Mutational analysis of a minibinder designed against Marinomonas UspA

Target, UspA from Marinomonas: MYQSIAMPVDLSHTDKLEKALKVTGDLAKLYSSKVYLLAVTASAPSSIAHNLKEFKERLDSYAKAQEGEFGVIFEAVVIPCADPAADMDKSLNHWLHENPVDLVVMASHVPSFKDHIFHSHGSFLASHTDKSILLVR

Starting binder, 66 residues: GDDEIILIPPDGNRRIWIKNGELFFLVKKDGKLRPHPFDPSLISKEDLELAKVMEKMAEEMRKEQQ

In silico complex, binder last:
């Protein structure tokens, strides 16, 4: 049960992922799951990376660090998106539709309604996917 | 704020709120999510098992903070 877990991540706010990572890592240990770390990003330069190759390298490094900490497989997945600020949830839903996973774990950052990357209740993703979702605050 | 976990089953009808080692349903009424007493008979067996795992995990994290 739960052989594959997807966890969306935002490399510009990794300090806000600790609780969700702990939940994900502990569940993956319990169920012997593989974890997919999903990052939606534009192909244009950003403060994180100058291109998709560099972004993938940074996400890979992040995934390897989590794999070392929790002792389970973390695989980095980059989802290219022309406008992540507008289309994050749509891009995630599209990937999840084409890549069946058993569970989605999302961090929910509480103080900001302007943090549209992770909705306070995950309403769009929850209404457009057939997977169980864990929101961790 | 307290640590909170919300489990959203695939059908979306009953969200399960895990707060302070307790389980509640969250039900949408008049555009707002409101807590309701938890009833394990109203959700699938798989979702109930996950909710219980999350309840235990949340309790263990709380004990580590003491």
């Amino acid at each position: 049960m739960y052989q594959s877990i997807a966890m969306p991540v935002d490399l510009s706010h990794t300090d806000k992922l600790e609780k969700a990572l702990k939940v994900t890592g502990d569940l993956a240990k319990l169920y012997s799951s593989k974890v997919y770390l999903l990052a939606v990003t534009a192909s244009a330069p950003s403060s994180i990376a100058h291109n998709l190759k560099e972004f993938k390298e940074r996400l890979d490094s992040y995934a390897k660090a989590q794999e070392g900490e929790f002792g389970v497989i973390f695989e980095a997945v980059v989802i290219p998106c022309a406008d992540p600020a507008a289309d994050m949830d749509k891009s995630l839903n599209h990937w999840l539709h084409e890549n069946p996973v058993d569970l989605v774990v999302m961090a929910s950052h509480v103080p900001s309604f302007k943090d549209h990357i992770f909705h306070s209740h995950g309403s769009f993703l929850a209404s457009h996917t057939d997977k169980s979702i864990l929101l961790v605050r | 704020g307290d640590d909170e976990i919300i489990l959203i089953p695939p059908d979306g009808n009953r969200r399960i709120w895990i707060k302070n080692g307790e389980l509640f349903f969250l039900v949408k009424k008049d555009g707002k999510l409101r807590p309701h007493p938890f009833d394990p008979s109203l959700i699938s067996k798989e979702d109930l098992e996950l909710a219980k795992v999350m309840e235990k995990m949340a309790e263990e994290m709380r004990k580590e903070q003491q």

All structures and outcomes described here were computational predictions, and none was measured in an experiment.

Trial 1. The double mutation L33F/E49H was predicted to stabilize the complex relative to the starting design. In the binder's helix, E49 had made no steady target contact, whereas H49 hydrogen-bonded to target Y31. Position 33, in strand 4, had no lasting partner before or after, and binder R15 gained a hydrogen bond to target S123. The histidine offered the more direct explanation, although the mutations were not tested separately. This variant became the template, the best design so far and the basis for subsequent trials.

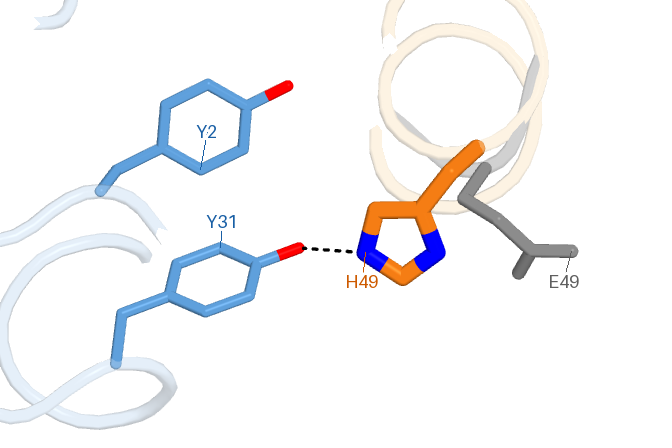
E49H with target Y2 and Y31; in all close-ups the old side chain is gray, the new one orange and target residues blue. Here and below, any dashes link polar atoms that lie close in one sampled model; the text goes by what most predictions agree on, which may be fewer bonds.

Trial 2. With D2E/L50V, predicted affinity was far lower than for the template. Binder L50, in the helix, had rested against target Y2 and L134, but the shorter valine reached only Y2. In the binder's N-terminal loop, E2 lost the marginal contacts of D2 with target K19 and R137. Poorer filling of a hydrophobic site at position 50 was a plausible cause, although D2E may have contributed. Neither mutation was kept.

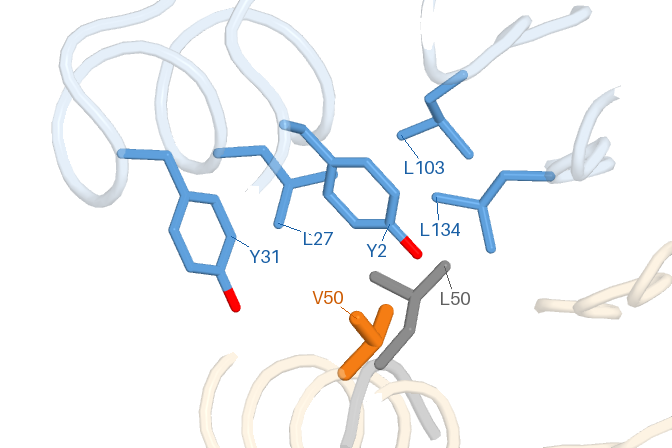
L50V with target Y2, L27, Y31, L103 and L134.

Trial 3. The single mutant D3I outperformed the template in silico. This loop residue exchanged a salt bridge with target K19 for nonpolar contact with target V136. Elsewhere, binder R15 gained a hydrogen bond to the backbone of target I117, and binder F33 met target F118. Exposed salt bridges often contribute little because water competes for the charges, so covering a hydrophobic side chain may have been worth more. D3I was carried forward.

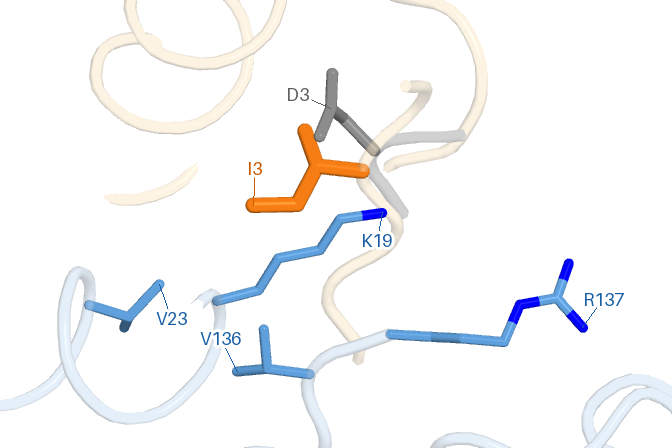
D3I with target K19, V23, V136 and R137.

Trial 4. R15F/E22R left predicted affinity essentially unchanged. In binder strand 2, F15 lay against target I117, replacing the arginine's hydrogen bonds to the I117 backbone and to target S123. Binder position 22, in strand 3, had no steady target contact with either charge. The polar contacts of R15 thus appeared dispensable, or replaceable by nonpolar contact. The template was retained.

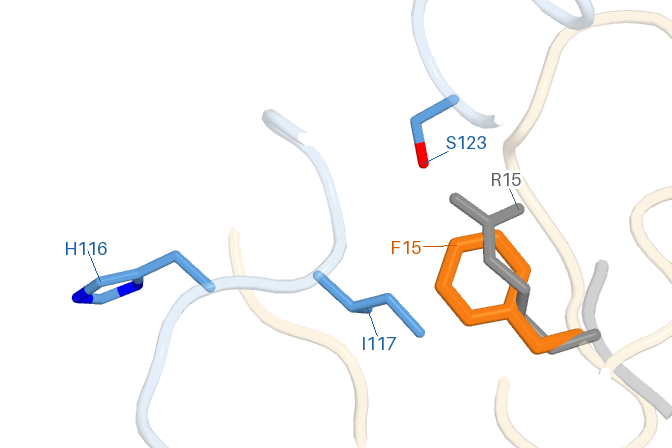
R15F with target H116, I117 and S123.

Trial 5. P10L/M57I was predicted to destabilize the complex severely and was discarded. In the loop after binder strand 1, L10 still touched target D130 and K131 but no longer S132. In the helix, I57 kept the methionine's partners, target V23, D26 and L27. Binder I3 lost target V136, and binder E46 lost its backbone hydrogen bond with target Y2. These changes did not readily explain so large an effect. Loss of proline's rigidity or a poor fit of the β-branched isoleucine may have mattered.

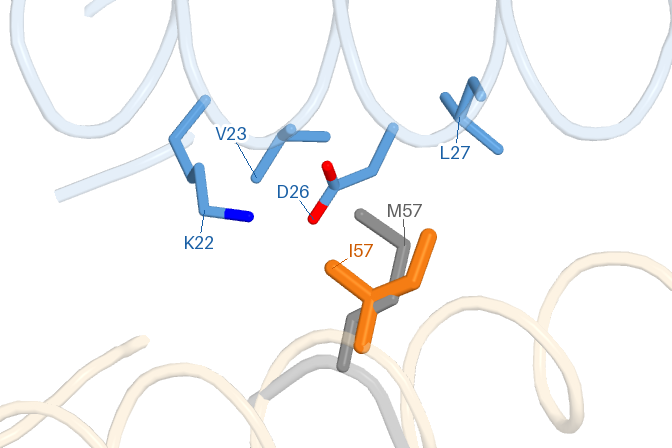
M57I with target K22, V23, D26 and L27.

Trial 6. The D2E/L50K variant was far less likely to bind, by the model, and adopted a different pose. Binder L50 had nestled among target Y2, L103 and L134, whereas K50 contacted only target M1. Binder residue 2 traded a backbone hydrogen bond with target K19 for backbone pairing and packing with target R137. Burying a lysine's charge among nonpolar groups is costly, which may have driven the rearrangement. Neither mutation was adopted.

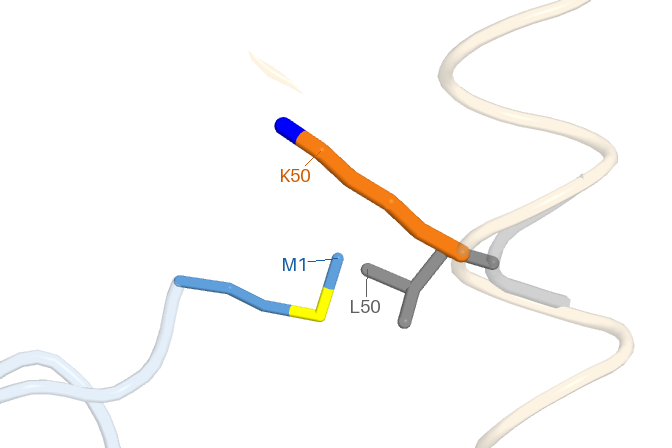
L50K with target M1, the old binder superimposed on the new pose.

Trial 7. R15H/F33Y performed on a par with the template in silico and was not kept. Binder H15 made no steady contact, giving up the arginine's hydrogen bonds to target I117 and S123. Binder Y33 stayed against target F118, lost I117 and formed a main-chain hydrogen bond with target K114. Together with trial 4, this suggested that the interface depended little on R15.

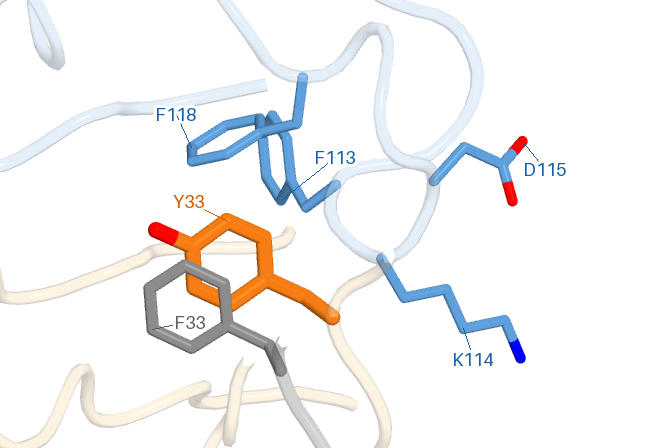
F33Y with target F113, K114, D115 and F118, the old binder superimposed on the new pose.

Trial 8. The E4R mutant was predicted to bind worse. In binder strand 1, E4 had formed a salt bridge with target R137 and also touched target F113. R4 preserved the backbone pairing with R137 but lost F113 and placed a positive charge beside the target arginine. Contacts of binder P10, R15 and F33 were also reduced. As the only mutation, E4R accounted for the decline, most likely by turning attraction into repulsion. The template kept its glutamate.

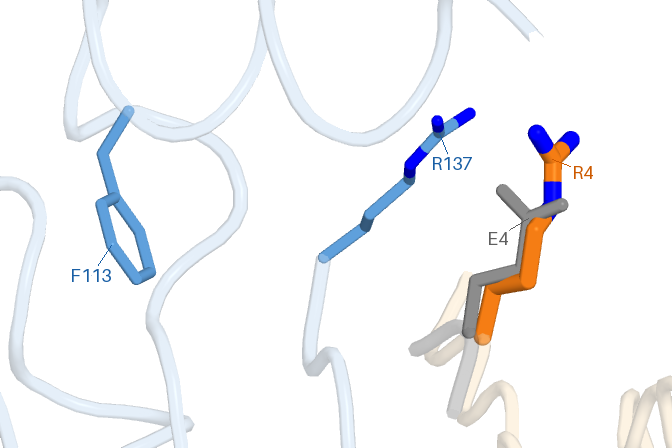
E4R with target F113 and R137.

Trial 9. F33V had no appreciable effect on predicted affinity. The smaller side chain held on to target F118 and touched D115 instead of I117. Binder R15 gained contact with target F118, and binder W17 and L26 with target K114, while binder E46 lost its backbone hydrogen bond with target Y2. An aromatic ring at position 33 therefore seemed unnecessary, perhaps because nearby residues compensated. The template was unchanged.

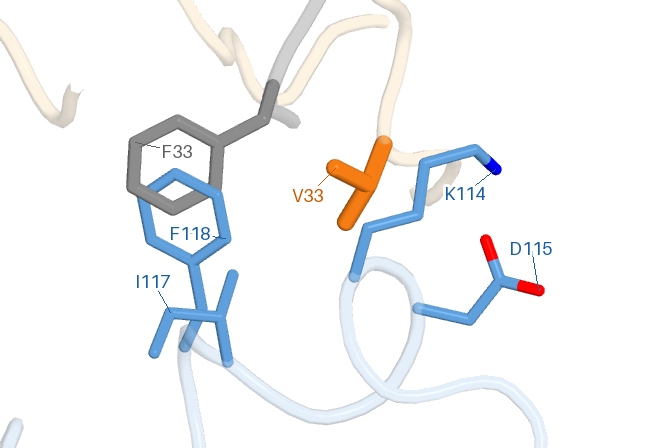
F33V with target K114, D115, I117 and F118, the old binder superimposed on the new pose.

Trial 10. Predicted affinity was higher with I5F/E46S. In binder strand 1, I5 had only grazed the target, whereas F5 settled against target V23 and V136. In the helix, S46 reproduced the glutamate's contacts with target M1 and Y2, including the backbone hydrogen bond. Binder D2, I3 and L7 lost contacts with target K19, V136 and L134, respectively. The larger ring plausibly filled space between a target helix and strand, but its effect was not separated from that of E46S. Both mutations entered the template.

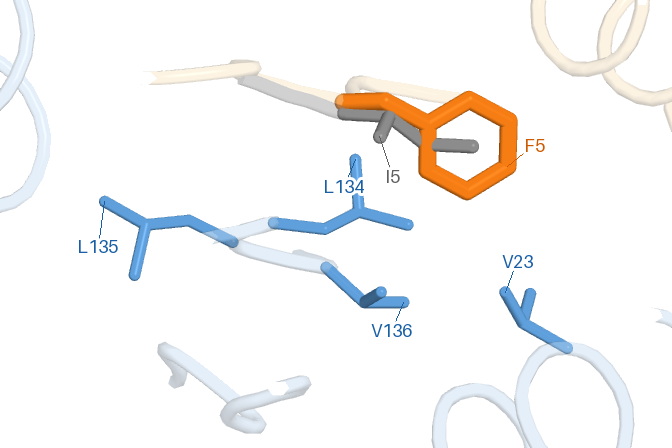
I5F with target V23, L134, L135 and V136.

Trial 11. I6V/K28Y was about as likely to bind as the new template, by the model. In binder strand 1, V6 retained contact with target F113, I117 and L135, as well as backbone pairing with L135. Binder position 28, in strand 3, remained without a steady partner. Valine, like isoleucine, is β-branched and suits strands, which probably made the exchange easy to accommodate. The variant was set aside.

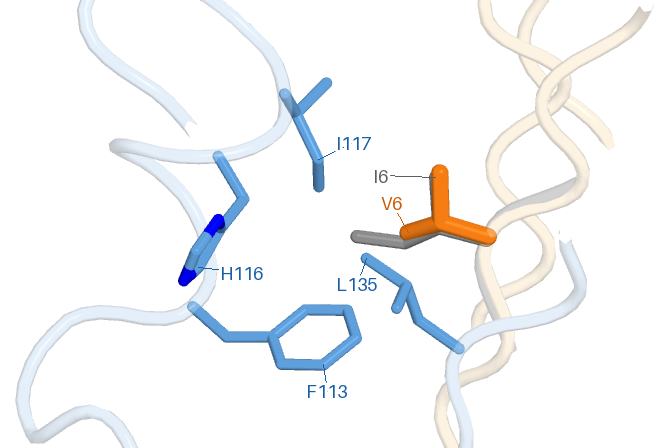
I6V with target F113, H116, I117 and L135.

Trial 12. F33L/L50V underperformed the template in silico and was dropped. Binder L50 had contacted target Y2, L27 and L103, while V50 touched M1 and Y2 and fell short of the leucines. Binder L33 only brushed target F118 and H119. Because position 33 had tolerated other side chains, and L50V had also accompanied a decline in trial 2, the shortened residue 50 was the likelier cause.

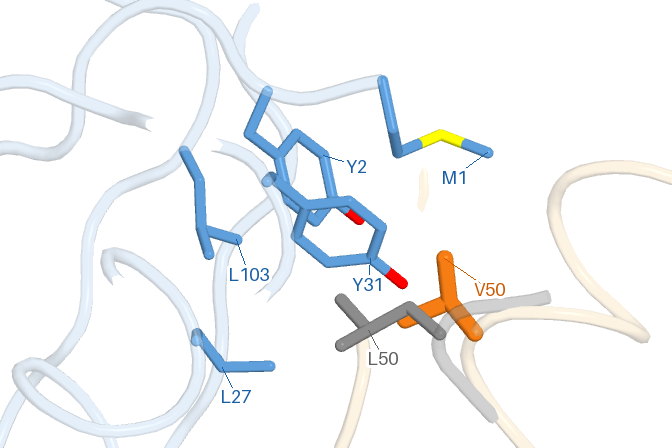
L50V with target M1, Y2, L27, Y31 and L103.

Trial 13. M54L/E64A was predicted neither to stabilize nor to destabilize the complex. In the binder's helix, L54 kept target L134 but lost the methionine's contacts with V23 and L27, and A64 gave up a glancing contact with target K22. Binder M61 lost target K19, while binder D2 and I3 engaged it and I3 regained target V136. These gains may have offset the reduced helix packing. The template stayed as it was.

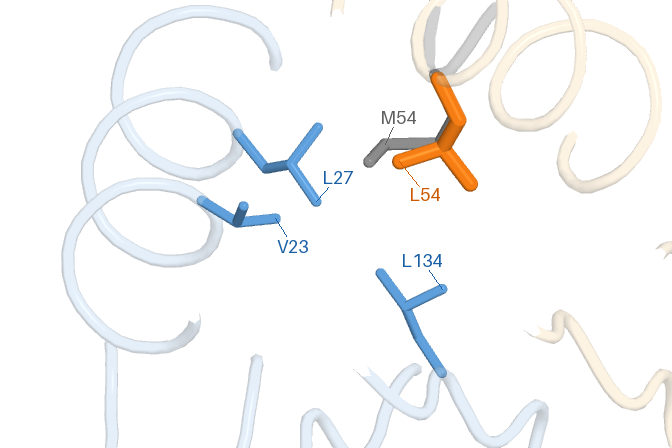
M54L with target V23, L27 and L134.

Trial 14. The F33P/L50R variant was predicted to bind far worse. Binder R50 lay against target M1 and Y2, no longer reaching L27 or L103, and nearby binder S46 lost its contact with M1 and its backbone hydrogen bond with Y2. Binder P33 touched target K114, D115 and F118. As with lysine in trial 6, a charged residue appeared ill suited to the hydrophobic site, although proline may also have strained strand 4. Both mutations were rejected.

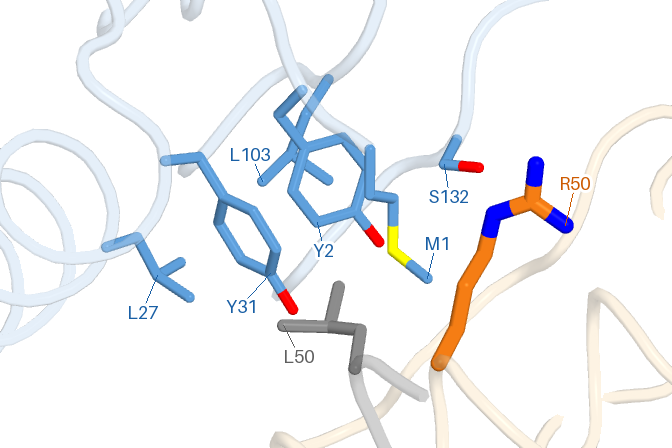
L50R with target M1, Y2, L27, Y31, L103 and S132.

Trial 15. With I6W, predicted affinity remained about the same. Binder W6 maintained backbone pairing and side-chain contact with target L135 but lost the isoleucine's contacts with target F113 and I117. Tolerance of both valine and tryptophan suggested that the interaction with L135, common to all these variants, mattered more than side-chain size. The template retained I6.

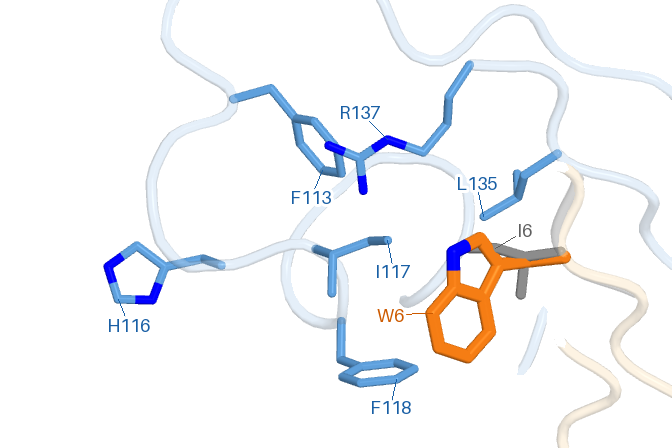
I6W with target F113, H116, I117, F118, L135 and R137.

Trial 16. L26W/M61N roughly matched the template in silico and was not carried forward. In binder strand 3, L26 had made no steady contact, and even tryptophan only skimmed target I117. Late in the helix, N61 lost the methionine's contact with target K19, and binder M57 lost target V23. Binder D2 and I3 again picked up target K19, and I3 also V136. Both mutated positions appeared peripheral to the interface.

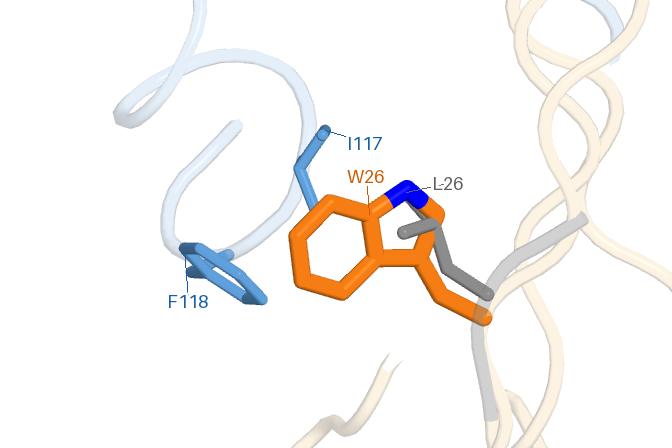
L26W with target I117 and F118.

Trial 17. By the model, L7G/D47P was far less likely to bind, and the binder could not be placed reliably on the target. In the template, binder D47 had hydrogen-bonded to target Y2 and S132, with a backbone bond to Y2 as well, while binder L7 lightly touched target S132, I133 and L134. Proline lacks both a carboxylate and an amide hydrogen and can distort a helix, and glycine could have loosened strand 1 between its pairing residues. Either or both may have been responsible, and neither was kept.

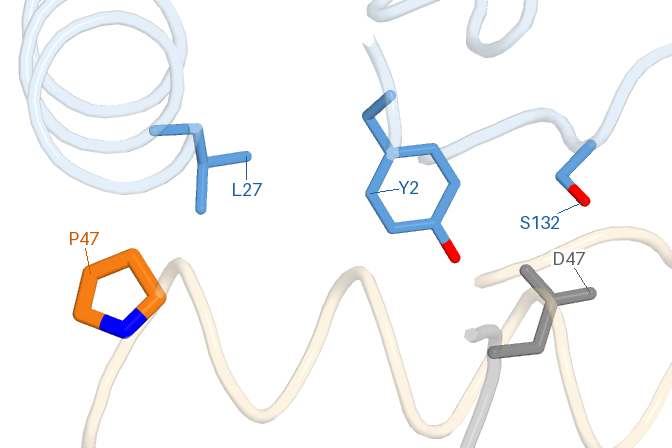
D47P with target Y2, L27 and S132, the variant superimposed on the earlier design's pose.

Trial 18. The F5L mutant was predicted to bind about as well as the template. Binder L5 kept target V136 but not V23, and binder M54 lost target V23 and L27. Meanwhile, binder D2 and I3 regained target K19 and V136, respectively, and binder M61 shifted from target K19 to K22. Leucine apparently supplied enough hydrophobic contact without an aromatic ring. The template retained F5.

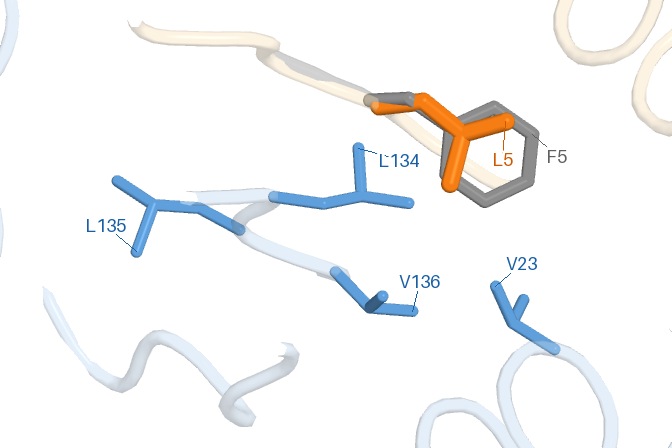
F5L with target V23, L134, L135 and V136.

The best design overall was the template established in trial 10, which carried D3I/I5F/L33F/E46S/E49H. It was predicted to bind far better than the starting design, and its interface was modelled with confidence.

Final binder: GDIEFILIPPDGNRRIWIKNGELFFLVKKDGKFRPHPFDPSLISKSDLHLAKVMEKMAEEMRKEQQ

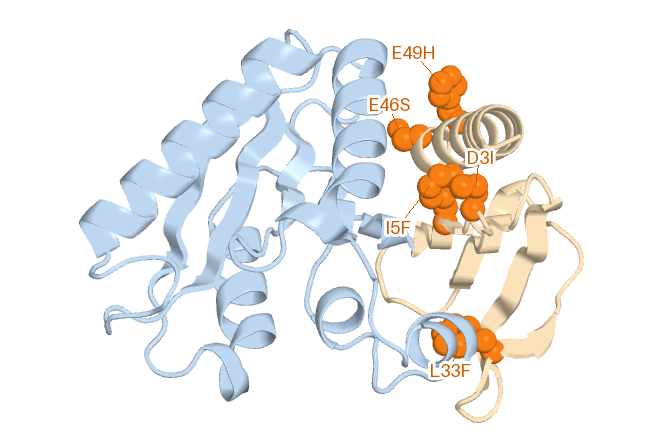
The whole final complex, with the target pale blue, the binder pale orange and side chains that differ from the start as orange spheres.

The predictions favored a binder that engaged UspA with both a strand and a helix. In strand 1, binder E4, I6 and I8 paired through their backbones with target R137, L135 and I133, and the following P10 met target D130 and S132. An acidic residue was preferred to a basic one at position 4, beside target R137. Hydrophobic residues suited the neighboring positions: isoleucine surpassed aspartate at 3, phenylalanine or leucine served at 5 against target V136, and isoleucine, valine or tryptophan served at 6.

In the helix, the predictions favored leucine at position 50, against target Y2, L27 and L103. Around it, the polar binder residues S46, D47 and H49 supplied hydrogen bonds involving target Y2, S132 and Y31. The nonpolar binder residues V53, M54 and M57 extended the interface across target L30, L27, V23 and L134, with leucine tolerated at 54. Binder positions 15, 22, 26, 28, 33, 61 and 64 each accepted at least one substitution with little predicted effect.

The predictions argued against a positive charge at binder position 4 and against a shorter or positively charged side chain at 50, where every replacement, always made alongside another mutation, lowered predicted affinity. They also strongly disfavored P10L/M57I and L7G/D47P, which suggested caution in adding or removing proline, or introducing glycine, in the segments that carried the interface.